Student: The target is competence protein ComFB: MKNRLYKNVMEDLVEFRFDEIQSTLDCCTCEHCRNDIIAYALNLLPQKYVVSDKGAVYSKITMVGAQHSSDIMAALTKGAEIVKKSPRH

The starting minibinder is: NLPPDSPAYISALADLMLRALRPLRAAGFEFTVGIERDPESAREIIRILDENGLGDEFRRFARSDAEMREFFRKLRLAQMEVEFWDDQ

The predicted pose of the binder on its target:
């Protein structure tokens, strides 16, 4: 399965931010809803592919406190609103 | 003293984060959400860093309480990266 040396770091950044704010989203916290919210948010955000090494850590650290962090917050908030209106359970 | 936005500063910070993760993981330290607001976790991280010769370097990056909290927040993010990639 594994042996790819690249990944879209936006996935980790979105998960990281979700964990920080999930208590404020006022929506279902089940695993299914979490995945729906994250997937919705990822589809609103640009891809950021990096190759495994110090570059991946560098990219994540530079993005945490920057404009991309605001875009991630907005995407997660919107995803939470959509999922809240149309819960699958 | 490098500018905080410079590639050299960020590279040095990332390098420190990676070197700090090894002793923290060996000690079984738990990287949880909100770690940057937990005084007990902060003391444990600092103790482990000092024991491993990283305390002086850490203090160059974390000179204020706010910088220290941001360092711990970034440390958790760096740990997520390490967990994702297999070691060669």

All structures and binding outcomes here are computed, not measured.

The first trial makes S11Q and M17V in binder helix 1 and E70D in helix 4. The old residues graze target Y58, I61 and V64, respectively. True or false: binding strengthens.

Tutor: False; predicted binding is far weaker, with no reliable placement. Such light contacts don't explain the drop.

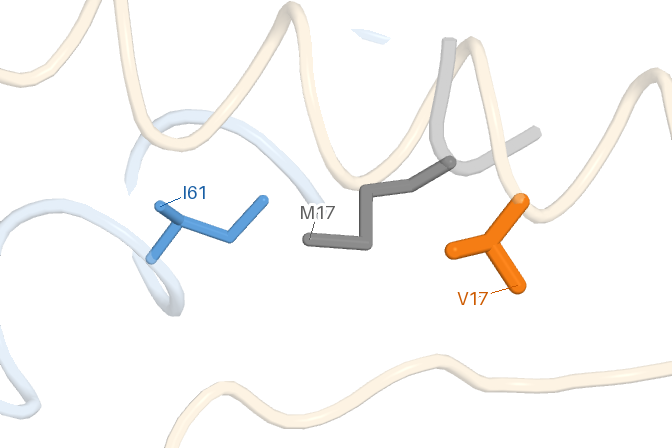
M17V overlaid on the earlier pose near target I61, with the old side chain gray, the new orange and target residues blue. Dashes in these pictures mark polar contacts in a single prediction; only those that persist from model to model count as bonds in the text.

Student: Binder L18 (helix 1) contacts target V57; in helix 4, L77 contacts target L13, F16 and V64, and F84 target K7. Tag L18F, L77F and F84M: better, worse or tie?

Tutor: Far worse, in prediction. The pose is uncertain; the phenylalanines may crowd spaces that suit leucine.

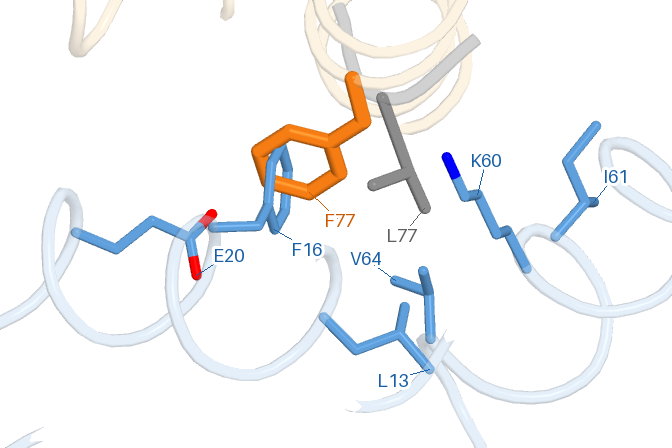
L77F overlaid near target L13, F16 and V64.

Student: Binder A14 (helix 1) brushes target V57, Y58 and I61; E81 (helix 4) salt-bridges target K7 and K60. How do A14S and E81K, with L77F again, alter the interaction?

Tutor: The modelled interaction is greatly diminished, without a dependable pose. Those target lysines plausibly repel another lysine.

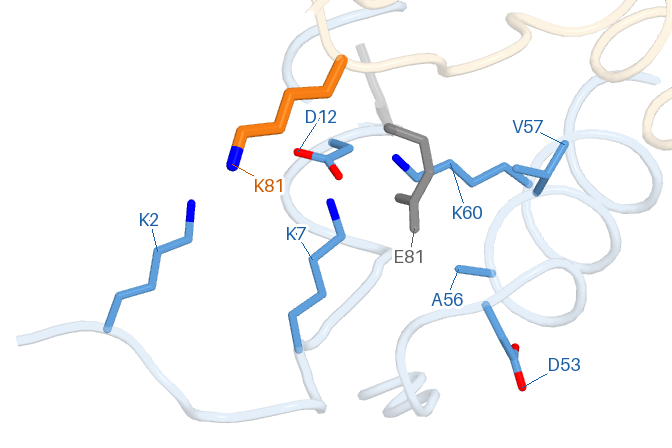
E81K overlaid near target K7 and K60.

Student: Binder D15 (helix 1) lacks steady contacts, loop residue V33 meets target D19, and W85 (helix 4) meets target L5 and K7. Do D15Q, V33Q and W85D strengthen binding?

Tutor: No, predicted binding weakens and placement is unclear, perhaps because polar groups replace hydrophobic packing.

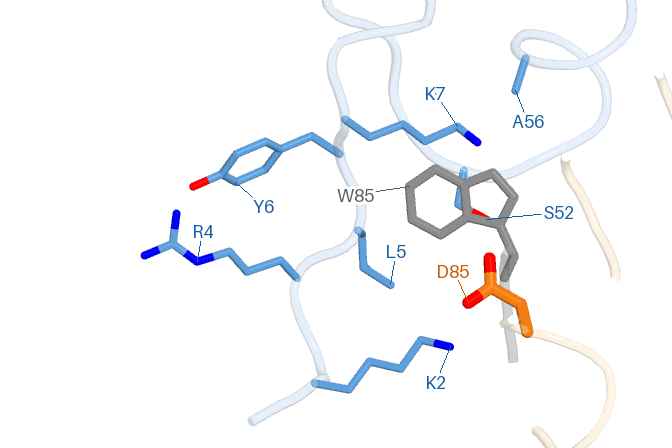
W85D overlaid near target L5 and K7.

Student: In helix 4, binder R76 rests on target F16, while D86 has no regular partner. How would you tag D15A, R76A and D86E?

Tutor: Far worse, as computed, with no trustworthy pose. Alanine may leave target F16 uncovered.

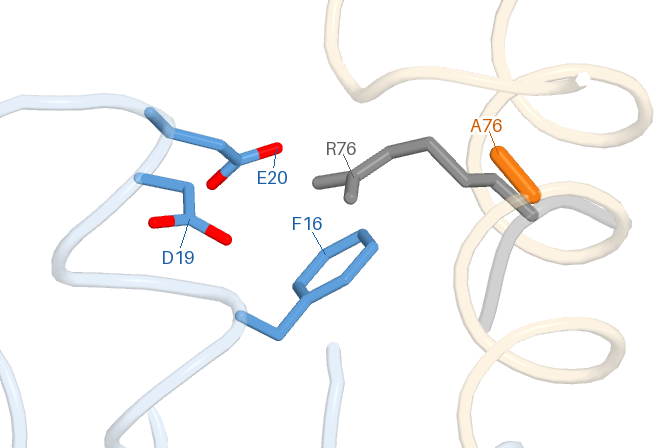
R76A overlaid near target F16.

Student: Binder I10 (helix 1) touches target T62, A78 (helix 4) nothing consistently, and E81 the target lysines. What do I10S, A78V and E81Y do?

Tutor: They diminish the predicted interaction, leaving its geometry doubtful. Losing the salt bridges could contribute.

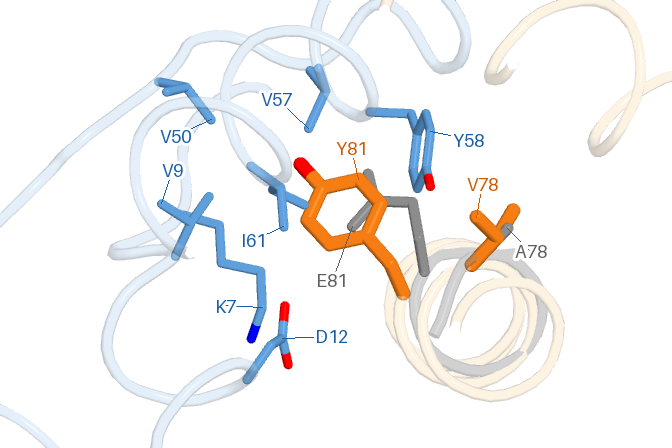
E81Y and A78V with target K7, D12 and V57.

Student: E70F, R76Y and D86Q replace residues that respectively graze target V64, lie against target F16 and lack a partner. True or false: binding strengthens.

Tutor: True, predicted binding improves greatly, making this the incumbent. Y76 keeps target F16, Q86 brushes target D53, and F70 has no steady contact. Binder I10 gains target I61, and S11 gains target K54 and Y58. Aromatic packing on F16 may help, though no mutation is isolated.

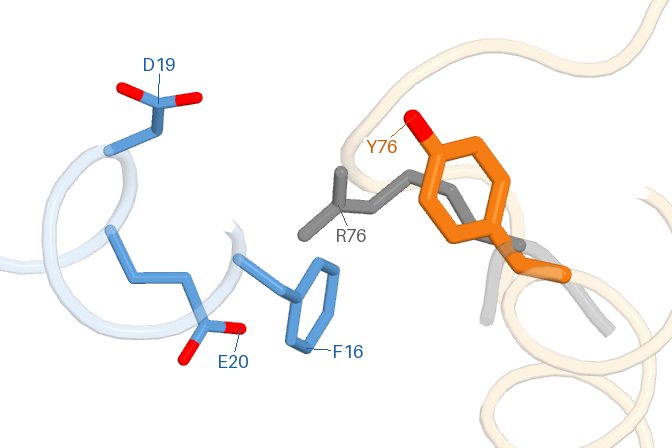
R76Y with target F16, D19 and E20.

Student: In this incumbent, P7 (helix 1) skims target Y58, L18 contacts target D53, K54 and V57, and R73 (helix 4) touches target F16 and salt-bridges E20. Are P7D, L18Q and R73K better, worse or tied?

Tutor: Far worse by prediction, with placement unresolved. Glutamine and lysine may not reproduce the packing of leucine and arginine.

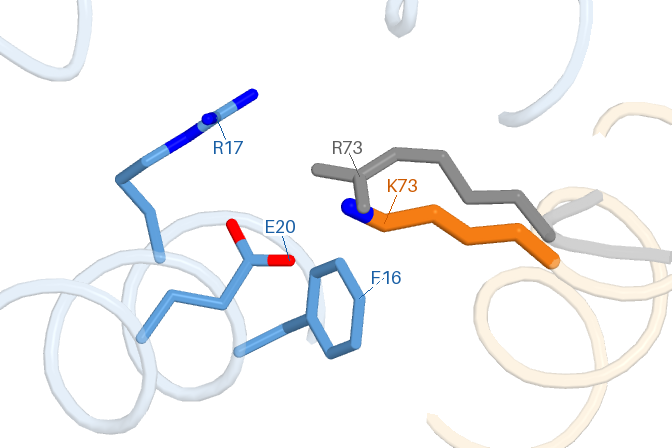
R73K overlaid near target F16, R17 and E20.

Student: Binder L77 contacts target L13, F16 and K60, F84 target K7, and Q86, lightly, target D53. State the effect of L77R, F84Y and Q86N.

Tutor: The computed interaction is sharply diminished, and no clear pose emerges. Burying arginine in a hydrophobic patch is probably costly.

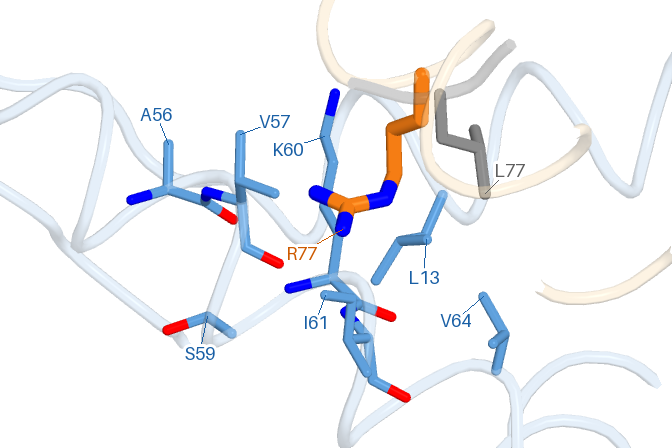
L77R overlaid near target L13, K60 and I61.

Student: Binder P7 skims target Y58, A14 sits against target V57 and Y58, and Y76 covers target F16. Do P7V, A14M and Y76K strengthen binding?

Tutor: No, expected binding is much weaker and the arrangement uncertain. Methionine may overfill alanine's space, while lysine sacrifices aromatic packing.

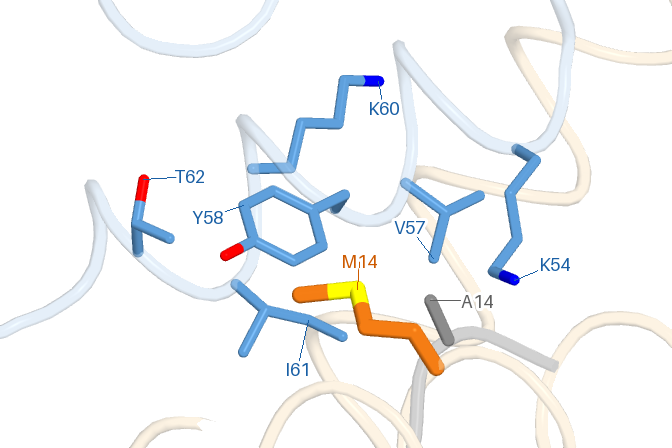
A14M overlaid near target V57 and Y58.

Student: Binder W85 nestles against target L5 to K7 and V50 to D53, and R73 pairs with target E20. Tag R73H and W85M, combined with A14M again.

Tutor: Far worse in the model, with no convincing placement. Crowding, a lost salt bridge or the missing indole ring could each matter.

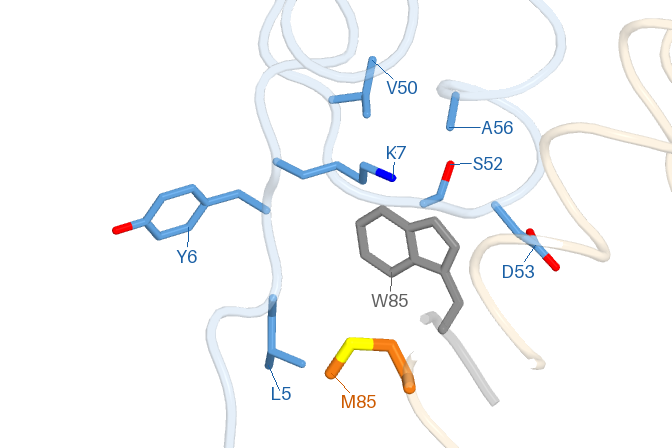
W85M overlaid near target Y6, K7 and V50.

Student: Binder I10 contacts target Y58, I61 and T62, K74 (helix 4) target I61 and V64, and W85 the target loops. How do I10L, K74V and W85H alter things?

Tutor: The predicted interaction is diminished. L10 keeps only target Y58, V74 only target I61, and H85 nothing steady. Reduced packing likely outweighs gains elsewhere.

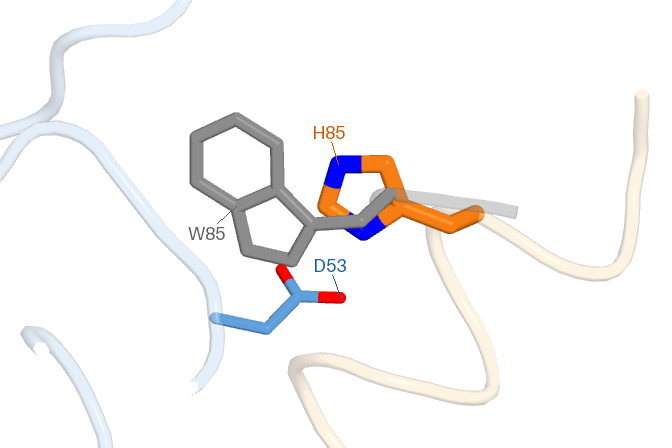
W85H near target D53, with the old binder overlaid on the new pose.

Student: Binder S11 hydrogen-bonds to target K54, L77 meets target L13 and F16, and W85 those loops. True or false: S11D, L77I and W85E strengthen binding.

Tutor: False; modelled binding is far weaker, without a settled pose. Glutamate probably cannot replace tryptophan's broad surface, and isoleucine's branching may fit poorly.

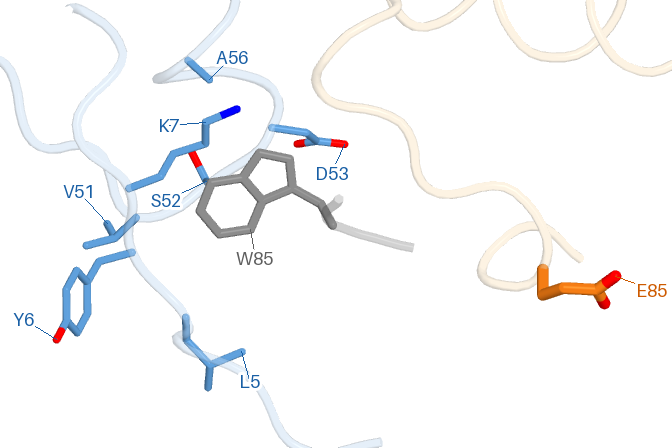
W85E overlaid near target Y6, K7 and D53.

Student: Binder F70 lacks a stable partner, K74 lies on target I61 and V64, and E81 bridges target K7 and K60. Tag F70E, K74L and E81D.

Tutor: Better, as predicted, so this becomes the incumbent. Restored E70 grazes target V64, L74 keeps lysine's partners, and D81 retains the bridges while adding packing on target D53 and K60. Leucine may suit that nonpolar patch and the shorter acid may fit more snugly, but their effects aren't separated.

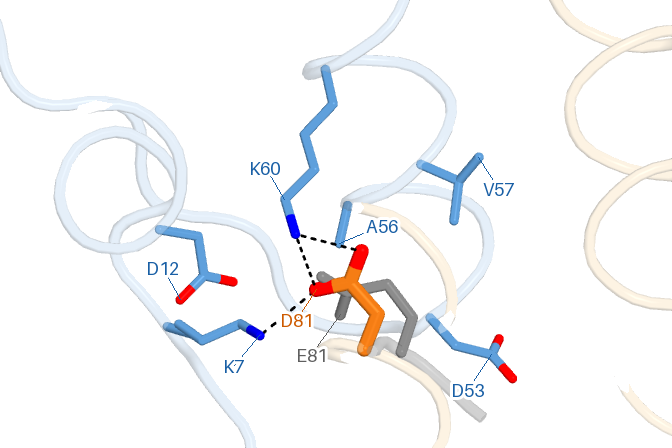
E81D with target K7, D53 and K60.

Student: Binder loop residue L2 has no lasting contact, D81 holds those bridges, and F84 touches target Y6 and K7. What do L2P, D81S and F84W do?

Tutor: They greatly diminish the computed interaction. P2 stays unengaged, S81 hydrogen-bonds to the target lysines, and W84 merely brushes target D53. Neutral hydrogen bonds may be poor substitutes for salt bridges, and the ring's packing is lost too.

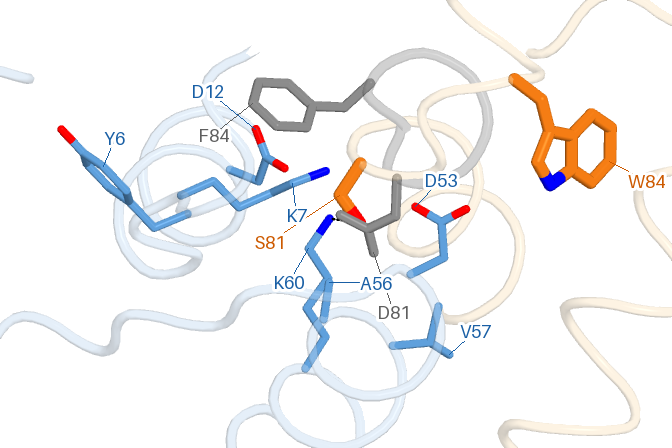
D81S and F84W with target K7, D53 and K60.

Student: Binder A14 now meets target K54 and V57, M80 (helix 4) target D12, and W85 the target loops. Do A14T, M80S and W85F strengthen binding?

Tutor: No, predicted binding weakens. T14 adds target Y58, S80 hydrogen-bonds to target K60, and F85 still reaches the loops. However, binder S11 and L18 lose contacts, suggesting that helix 1 shifts.

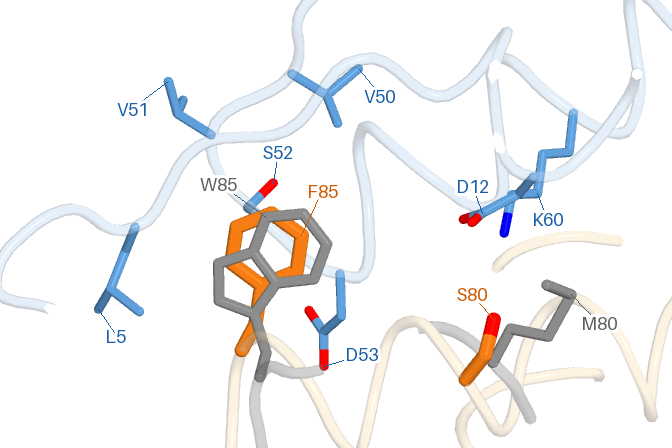
W85F and M80S with target D12, V50 and K60.

Student: Binder L13 (helix 1) touches target I61, L77 target L13, F16 and K60, and Q86 hydrogen-bonds to target D53. Tag L13M, L77H and Q86H.

Tutor: Far worse, by prediction. M13 and H86 preserve their contacts, but H77 loses target L13 and the backbone hydrogen bond to K60, making that more polar ring the likeliest cause.

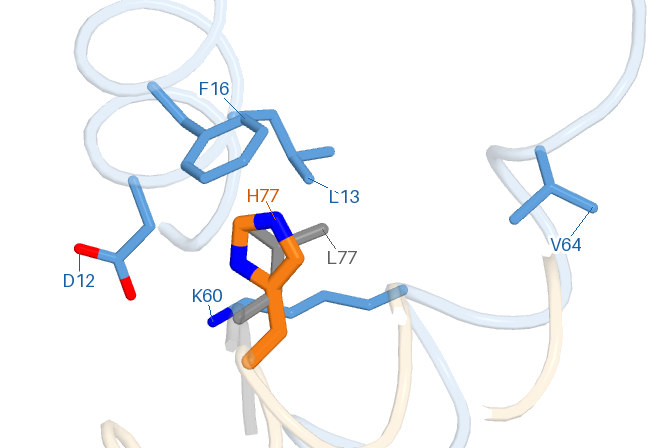
L77H with target L13, F16 and K60.

Student: Binder P7 grazes target Y58, L18 contacts target D53, K54 and V57, and V33 now meets target F16, D19 and E20. State the effect of P7F, L18Q and V33K.

Tutor: The expected interaction is much diminished, with no credible pose. Lost hydrophobic packing may outweigh any attraction between lysine and the target's acids.

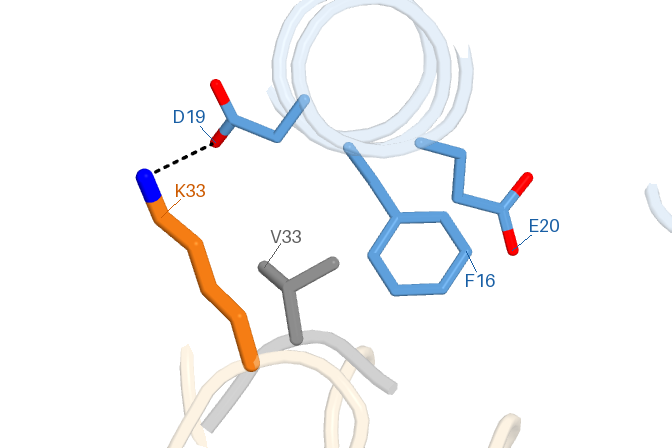
V33K overlaid near target F16, D19 and E20.

Student: Which design ranks highest overall?

Tutor: The incumbent carrying K74L, R76Y, E81D and D86Q, predicted to bind far better than the start: NLPPDSPAYISALADLMLRALRPLRAAGFEFTVGIERDPESAREIIRILDENGLGDEFRRFARSDAEMREFFRLLYLAQMDVEFWQDQ

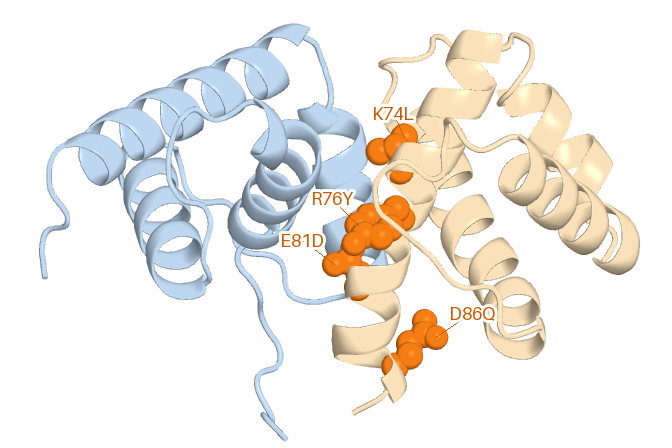
The final complex, with the target pale blue, the binder pale orange and side chains differing from the start as orange spheres.

Student: What does this target want from a binder?

Tutor: Since mutations come in groups, individual preferences are inferences. On binder helix 4, the predictions favor leucine at 77 against target L13 and F16, tyrosine at 76 on target F16, and leucine at 74 on target I61 and V64. They also favor F84 and W85 against the target loops, aspartate at 81 between target K7 and K60, arginine at 73 beside target E20, and glutamine at 86 bonding to target D53.

On helix 1, they favor hydrophobic I10 and L18 and a small A14 along the target helix bearing V57, Y58 and I61, with S11 and D15 engaging target K54. The binder's loop adds V33 against target F16. They disfavor variants that remove the acid at 81, enlarge 14, replace L77 or W85 even with other hydrophobic residues, or make 18 or 33 polar.